# An antibody Fv at the surface of a bacterial cupin

The starting design was an antibody Fv whose two variable domains, VH and VL, lay across the strands and loops of a bacterial cupin type-2 domain-containing protein.

Target sequence: MQFSCQEVNHCMIHFNDSERPFKEGDCGPKYLGSDSHSEWGVLVLKPGQGSRLYGRHFHKVVAETFYILEGSVHFWIEGKEFEGRVGDIVTVEPHEKHWLENRGDGDFRAVFIKVPFDPTDRHPF

Starting design: VH: EVQLVESGGGLVQPGGSLRLSCAASGFTLGDDYMHWVRQAPGKGLEWVAATNVQSFMKTYADSVKGRFTISADTSKNTAYLQMNSLRAEDTAVYYCARWENPDDGIKFYWGQGTLVTVSS VL: DIQMTQSPSSLSASVGDRVTITCRASQSITYSVAWYQQKPGKAPKLLIYSADDRQSGVPSRFSGSRSGTDFTLTISSLQPEDFATYYCQQLGFPQTFGQGTKVEIK

The predicted pose of the binder on its target:
């Protein structure tokens, strides 16, 4: 017996992220995929943008990993501060308060990956 | 101001099909988790299915896999539940619910439900 | 699949009593748990999300907590309007509800 991928709800997906909207506006997080294990997307911050004032948060169970593809960004994680650059991988563990700010001259772009899947796990501070 | 209005319920024979609609207003459907939850008369709540159009997520309770299909049409701001091969145990009030992505703050919204009765 | 075993299935209490309702997950979970109140003929109303965060507009007598796989809803001083059925829900996929707890006021 042969089943189509539509009938078993497991179909290959192919698209360019430019075809999908940001969560809000034309920058910030853009969610691109999720399943029962994780959710992921891209984060774009223009010069001066970030989550220092209106996006500071932590997760109770989710670890969030950033893989930096373009530009640079200032990280604040539990009082530790550093600059992330292209090729850097940064994992924010559960309960770590954090925010980011693009203090450079160009756009910042990173992949973000949240594991496990818990889209309600965002707690402002 | 956010509203979810279910429609498409009714009486259907076992083995029949129905399509439920959940018309949304007060927000633009897209990057949110839209759910169907059902409640048989005098019984508890049972989650049925969920979708997020933005992330391509579709997931189903085991009791409905292969028979029910969740979908959404963003141009009509409407979510759907296609129910095939209906059984007597599918008799329930079907609620549409919306679960906002946490980046916008946590919001849960429920419709008032639509009754599906499966009987001969 | 994660089952949520809710207890008790029903209880009777007086106005002013402290009421505790428990849901136990069938295995260790990282998913958020929500608590709902439902009155006859009405859609469920969210009380608690993320195990212990109270929804806006919900009275402070309602609280949630988590200890391992045990999730608890507490009503610190039961009021006449709290007559309802309460459900827990784990928000992973596939989502599952507890069986419900009917609270009757003496």

Numbering runs sequentially along each chain, not by an antibody scheme. Binder residues are marked VH or VL, and unmarked residues belong to the target.

VH Phe56 rested against Ile13, Phe15 and Arg20, while VH Ser55 met a strand at Gly33 and Ser34. Both domains gathered around the target loop running from Pro116 to His123. Salt bridges joined VH Asp31 to Lys23, VH Asp103 to Arg122, and VL Asp52 and VL Asp53 to Lys60.

All structures and binding outcomes here were predicted in silico, not measured. Each mutant was built on, and compared with, the best design so far, called the incumbent.

## CDR-L3 and the loops around it

Swapping in VL Gly92Phe made the Fv a stronger predicted binder. The glycine had no lasting contact, whereas the phenylalanine lay against Val61 and Pro116. Covering these nonpolar side chains with a ring probably supplied the gain, although contacts also shifted elsewhere, including a new hydrogen bond from VL Ser50 to His123. This mutant became the incumbent.

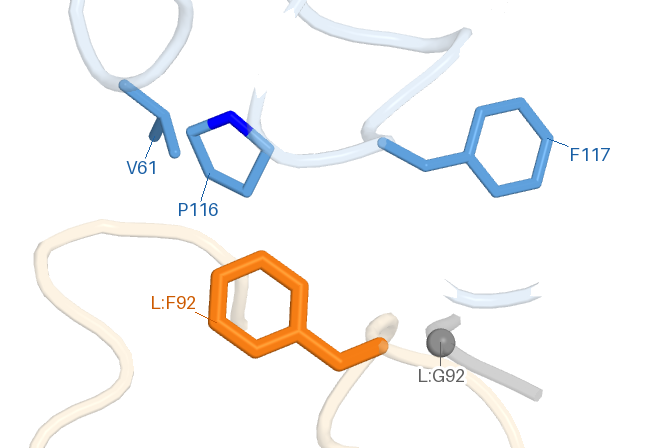
VL Gly92Phe beside Val61, Pro116 and Phe117, with the old side chain in gray, the new one in orange and target residues in blue. The close-ups each come from a single predicted structure, whose polar contacts are dashed; the text counts only contacts that most of the models share.

For VH Asp31Trp + VH Phe56Glu + VL Ser32His + VL Asp53Tyr, the model expected binding to fall steeply. The original residues had provided salt bridges to Lys23 and Lys60, a hydrogen bond to Asp118 and packing against Ile13 and Phe15. The mutant could not be placed reliably on the target, so its contacts were unknown and no single mutation could be blamed. The incumbent stayed.

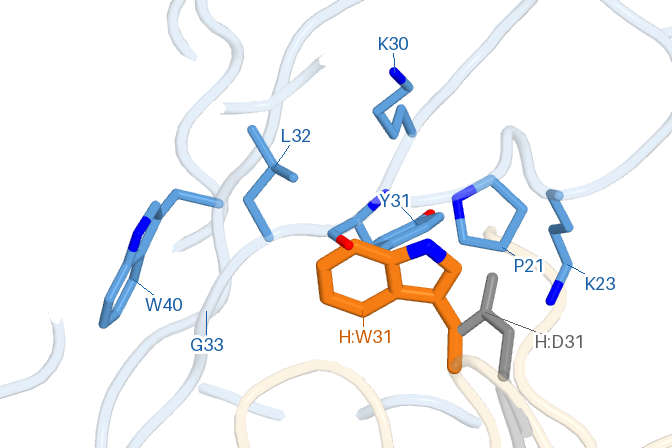
VH Asp31Trp, laid onto the earlier design's pose, near Pro21, Lys23 and Tyr31.

Predicted binding under VH Asp31Phe + VH Tyr33Phe + VL Leu91Asn + VL Phe93Tyr was improved. VH Phe31 exchanged the salt bridge to Lys23 for packing along Pro21, Phe22 and Lys23, and VH Asp32 took over the charge pairing. VH Phe33 gave up a hydrogen bond to Glu39 but touched Pro119 as well as Phe117. VL Asn91 lost the leucine's contact with Thr120, and VL Tyr93 stayed on Phe117. Broader nonpolar contact may have outweighed the losses, though no mutation was tested alone. All four were carried forward.

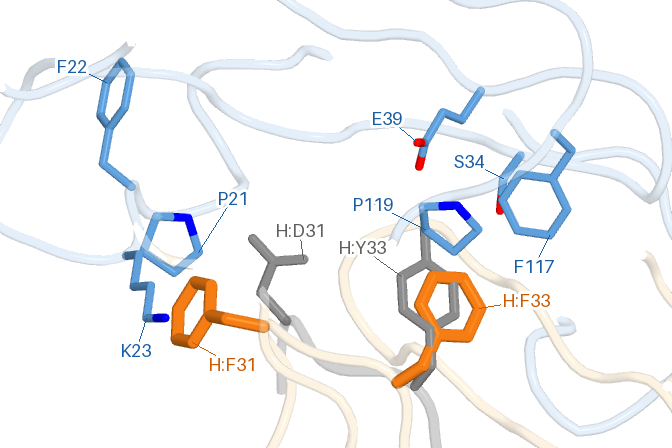
VH Tyr33Phe and VH Asp31Phe with Pro21, Phe22, Lys23, Phe117 and Pro119.

## CDR-H1 and the target loop around Asp118

Introducing VH Gly30Tyr + VH Ile106Leu + VL Tyr31Trp gave a stronger binder in the model. Where glycine had offered no stable contact, VH Tyr30 hydrogen-bonded to Arg20 and leaned on Pro21. VH Leu106 settled against Thr120, which the isoleucine had only grazed, and VL Trp31 kept Lys60 while letting go of His95. The added contacts plausibly helped, even though the salt bridge from VH Asp32 disappeared. All three mutations entered the incumbent.

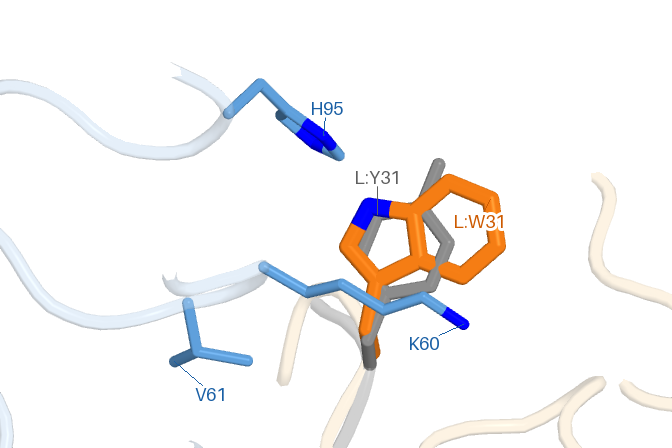
VL Tyr31Trp beside Lys60, Val61 and His95.

With VL Asn91Asp, binding was expected to fall. The asparagine had merely brushed Phe117, but the aspartate put a negative charge near Asp118. Because the two side chains are almost the same shape, repulsion was the likeliest cause: a position with little contact can still be sensitive to charge. The asparagine was retained.

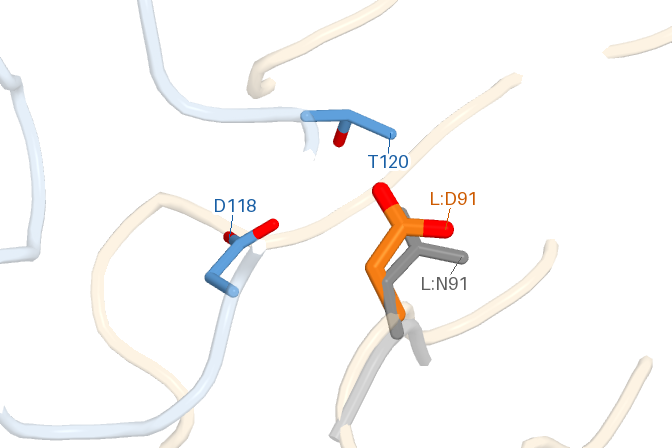
VL Asn91Asp beside Asp118 and Thr120.

## CDR-H2 and the strand at Ser34

Computed binding under VH Ser55Tyr + VH Met57Gln + VL Ser50Tyr + VL Tyr93Gln was severely impaired. VH Tyr55 reached Tyr31, Glu39 and Phe117 but lost the serine's hydrogen bonds to Ser34, although VH Gln57 formed one there. VL Tyr50 left Lys60 for the loop around Asp118, and VL Gln93 lost hold of Ser36 and Phe117. The larger rings touched more of the target, yet apparently could not replace what was lost. The incumbent stood.

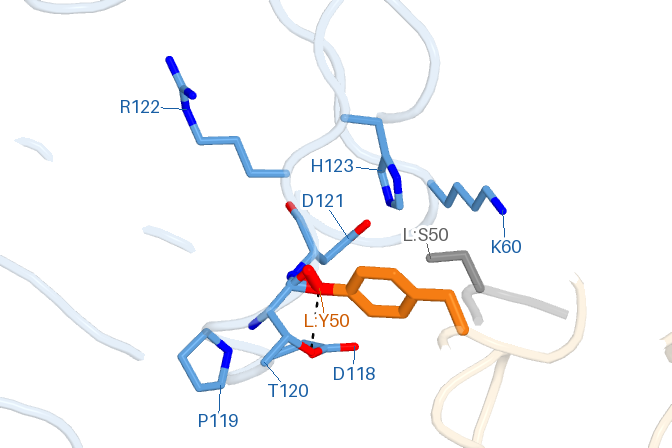
VL Ser50Tyr among Lys60, Asp118, Thr120, Asp121 and His123.

Swapping in VH Ser55Gly alone left a far weaker predicted binder, with no dependable placement on the target. The serine had fitted against Gly33 and Ser34 and hydrogen-bonded to the latter, including backbone to backbone. Glycine removes the hydroxyl and makes the backbone more flexible, and either effect could have undone that pairing. The serine stayed.

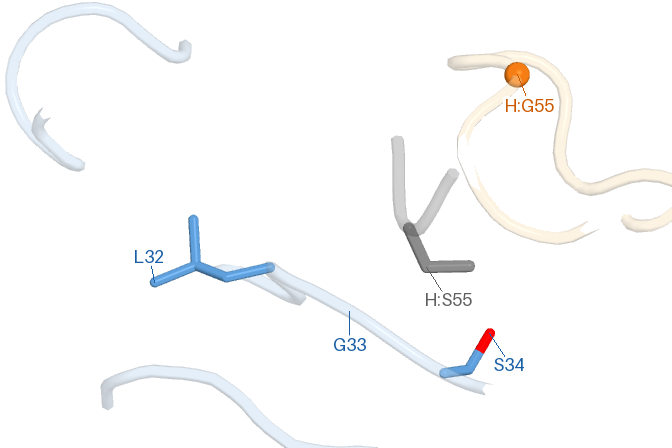
VH Ser55Gly, laid onto the earlier design's pose, beside Leu32, Gly33 and Ser34.

For VH Asn52Arg + VH Gln54Ala + VH Met57Leu, the model expected binding to decline. VH Arg52 gained a salt bridge to Glu39 and packing against Tyr31. However, VH Ala54 scarcely reached Tyr31, VH Leu57 lost the methionine's contact with Phe117, and VH Ser55 held Ser34 only through a backbone hydrogen bond. The new charge pair seemed too little to offset these changes, and the mutant was dropped.

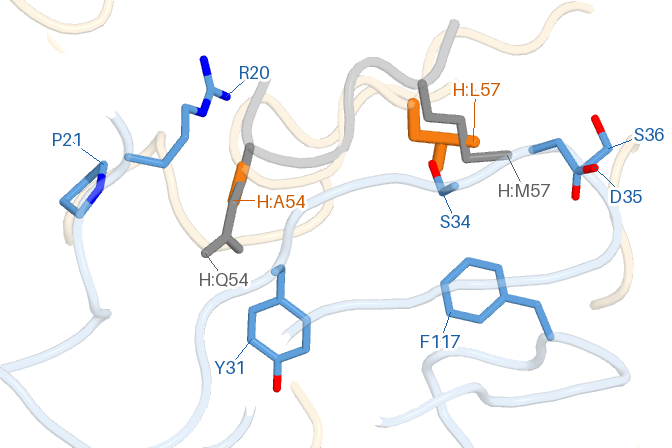
VH Met57Leu and VH Gln54Ala with Arg20, Tyr31, Ser34 and Phe117.

Modelled binding under VH Asn52Arg + VH Ser55Gly + VH Asn101Phe was greatly impaired. The arginine again paired with Glu39, and VH Phe101 lay on Thr120 and Arg122, whereas the asparagine had skimmed Lys23. Meanwhile, VH Gly55 lost the attachment to Ser34, and VH Asp103 lost its salt bridge to Arg122. The glycine was the leading suspect, having been damaging alone. Nothing was carried forward.

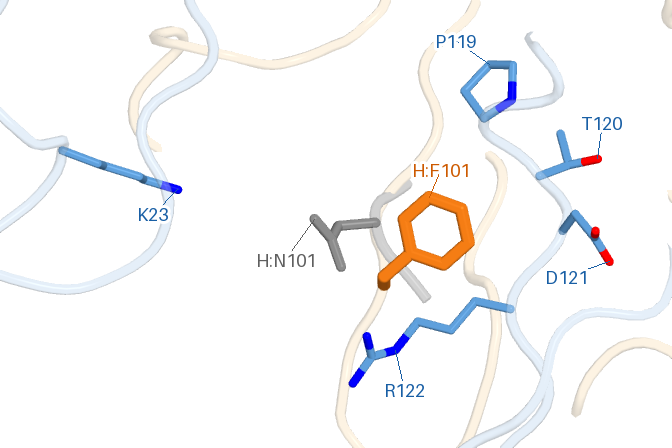
VH Asn101Phe near Lys23, Thr120 and Arg122.

## The aromatic contacts of CDR-H1

Introducing VH Phe31Arg + VH Asp103Glu + VL Trp31Leu + VL Tyr49Val produced a much weaker binder in the prediction. Together these removed the rings that had met Phe22, Lys23, Lys60 and His123, and lengthened the acid paired with Arg122. An arginine near Lys23 might also have been repelled, but no trustworthy bound arrangement emerged to support that idea. The incumbent was unchanged.

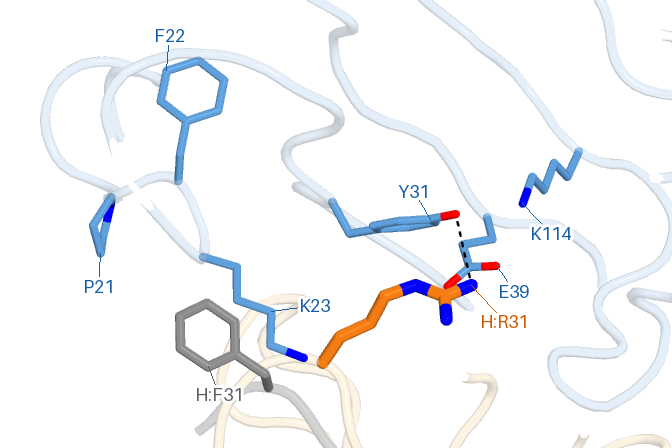
VH Phe31Arg near Pro21, Phe22, Lys23 and Tyr31.

For VH Phe33Ile + VH Val53Ser + VH Ser55Asn + VL Tyr93Arg, binding was expected to drop sharply. VH Ile33 kept Pro119 and VL Arg93 hydrogen-bonded to Ser36, but both lost Phe117. VH Asn55 touched Leu32 and Gly33 without bonding to Ser34, while VH Ser53, like the valine, hardly met Arg20. Uncovering Phe117 and releasing the strand were both plausible costs, and the mutant was set aside.

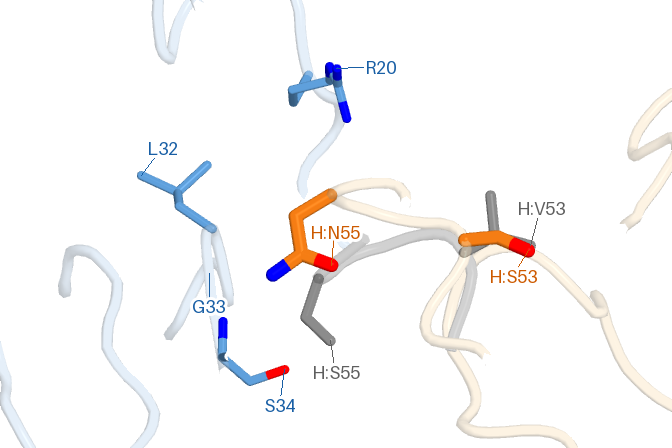
VH Ser55Asn and VH Val53Ser beside Arg20, Leu32, Gly33 and Ser34.

Predicted binding under VH Phe31Asp + VH Gln54Gly + VL Asp53Thr + VL Tyr93Pro was badly impaired. The restored VH Asp31 touched Tyr31 without recovering its salt bridge, and VH Gly54 traded packing on Tyr31 for a backbone hydrogen bond to Arg20. VL Thr53 reduced a salt bridge with Lys60 to a hydrogen bond, while VL Pro93 kept the tyrosine's partners. VH Ser55, though unmutated, lost its backbone pairing with Ser34, suggesting that nearby changes could unseat it. The incumbent remained.

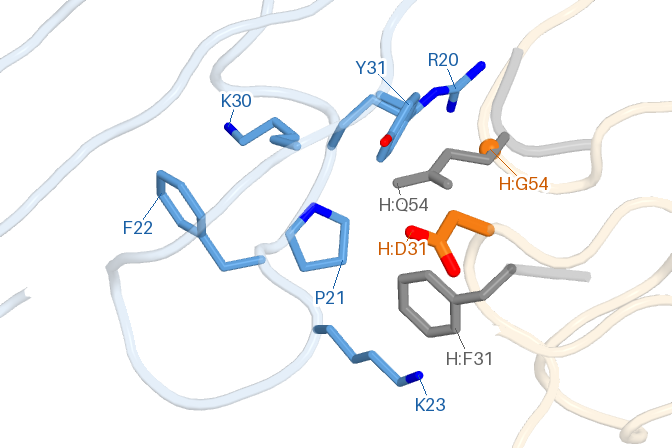
VH Gln54Gly and VH Phe31Asp with Arg20, Phe22, Lys23 and Tyr31.

## The charged surface around Lys60 and Arg122

Swapping in VH Ser55Thr + VH Phe56Val + VH Met57Tyr + VL Ser50Glu left a far weaker modelled binder. VH Thr55 kept a hydrogen bond to Ser34 but not the backbone pairing, and VH Val56 reached only Ile13. VH Tyr57 added contact with Ser34 and Asp35. VL Glu50 bonded to Thr120 but brought its charge close to Asp118 and Asp121. Repulsion, lost packing and the altered strand contact could each have contributed. None of the mutations was kept.

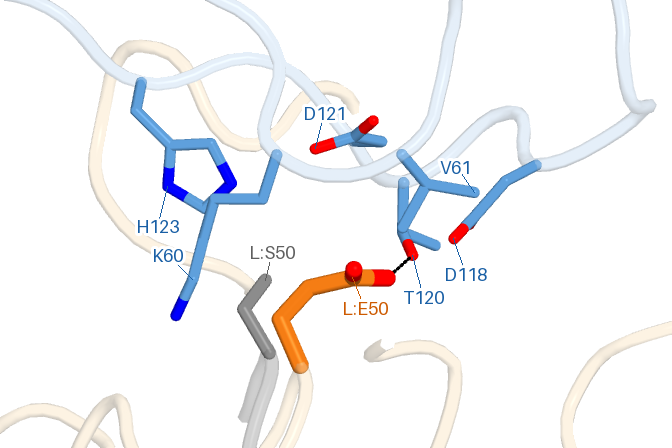
VL Ser50Glu among Lys60, Asp118, Thr120, Asp121 and His123.

For VH Asp103Trp + VL Trp31Ser + VL Phe92Asn, the model expected binding to fall. VH Trp103 replaced the salt bridge with packing against Arg122 and the target's Tyr54, and VL Ser31 met Asp118 instead of Lys60. VL Asn92 no longer covered Val61 and Pro116, a likely cost given the earlier gain from phenylalanine alone. The incumbent kept its place.

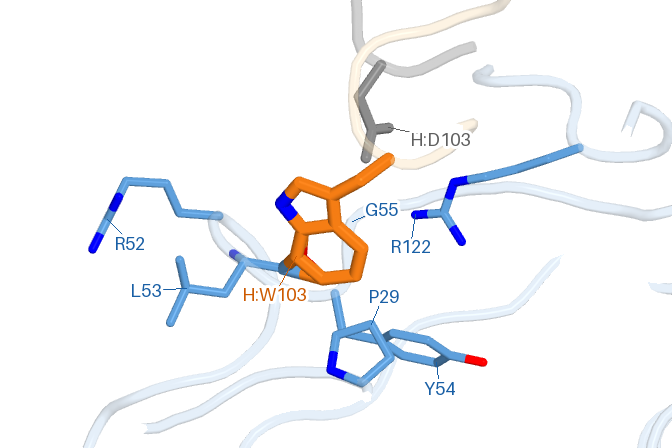
VH Asp103Trp near the target's Arg52, Tyr54 and Arg122.

Computed binding under VH Asp104Thr + VL Tyr49Phe + VL Ser50Gln + VL Asn91Val was impaired. VL Gln50 gained hydrogen bonds to Asp118 and Thr120 but lost the one to His123, which VL Phe49 now only grazed. The other two positions had little contact before or after. With gains and losses so mixed, the contacts did not clearly explain the result. The mutant was discarded.

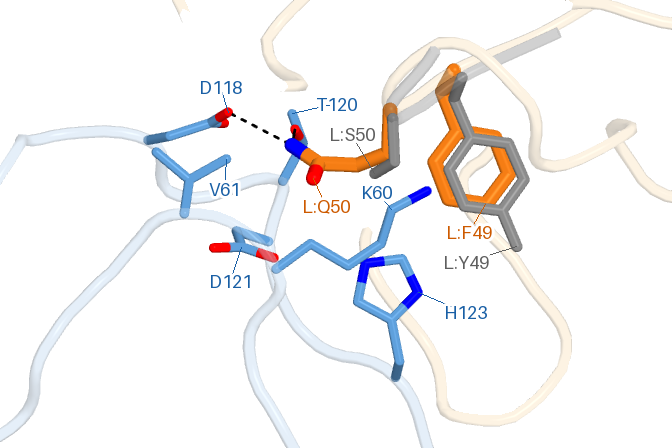
VL Ser50Gln and VL Tyr49Phe with Lys60, Asp118, Thr120 and His123.

## The patch at Ile13 and Phe15

Introducing VH Phe56Gly made the Fv a much weaker predicted binder. The ring had covered Ile13, Phe15 and Arg20, and glycine held none of them. Neighbouring VH Ser55 also lost its packing against Ser34. This largely nonpolar patch appeared to need a large hydrophobic partner, consistent with the steep declines of the mutants carrying glutamate or valine here. The phenylalanine stayed.

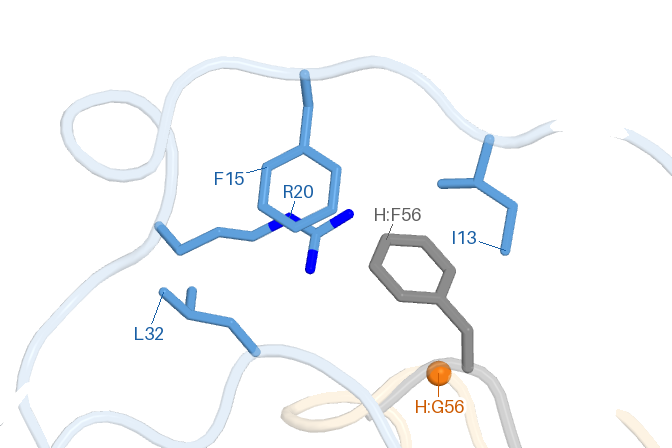
VH Phe56Gly beside Ile13, Phe15, Arg20 and Leu32.

## The interface as a whole

The best design overall carried VH Gly30Tyr + VH Asp31Phe + VH Tyr33Phe + VH Ile106Leu + VL Tyr31Trp + VL Leu91Asn + VL Gly92Phe + VL Phe93Tyr. It was predicted to bind far better than the start, with a confidently modelled interface.

Final design: VH: EVQLVESGGGLVQPGGSLRLSCAASGFTLYFDFMHWVRQAPGKGLEWVAATNVQSFMKTYADSVKGRFTISADTSKNTAYLQMNSLRAEDTAVYYCARWENPDDGLKFYWGQGTLVTVSS VL: DIQMTQSPSSLSASVGDRVTITCRASQSITWSVAWYQQKPGKAPKLLIYSADDRQSGVPSRFSGSRSGTDFTLTISSLQPEDFATYYCQQNFYPQTFGQGTKVEIK

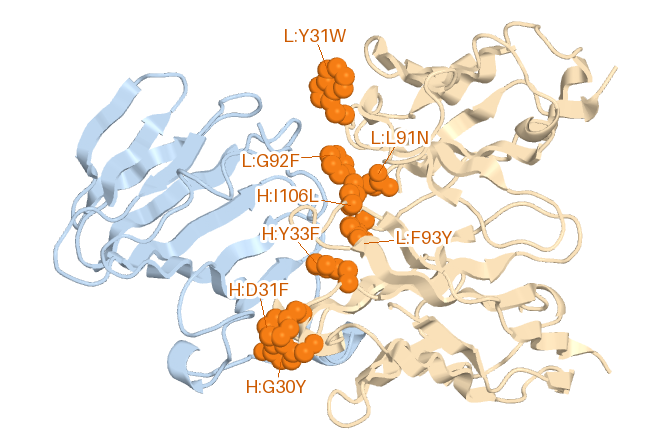
The whole final complex, with the target in pale blue, the binder in pale orange and side chains that differ from the start as orange spheres.

The predictions favored aromatic side chains over the target's nonpolar patches. Single mutations supported VH Phe56 on Ile13 and Phe15, and VL Phe92 on Val61 and Pro116. Support for VH Tyr30 and VH Phe31 along Arg20 to Lys23, for VH Phe33 and VL Tyr93 around Phe117, and for VL Trp31 on Lys60 came only from combinations.

At the strand, they favored the small, polar VH Ser55 paired with Ser34. Every mutant that replaced it fared far worse, although only glycine was tested alone. The favored design also kept acids opposite basic target residues, with VL Asp52 and VL Asp53 at Lys60 and VH Asp103 at Arg122, and neutral polar residues near the acidic loop, at VL Ser32, VL Ser50 and VL Asn91.

The predictions disfavored placing negative charge near Asp118 and Asp121, stripping rings from the nonpolar patches, and adding contacts at the expense of the pairing with Ser34.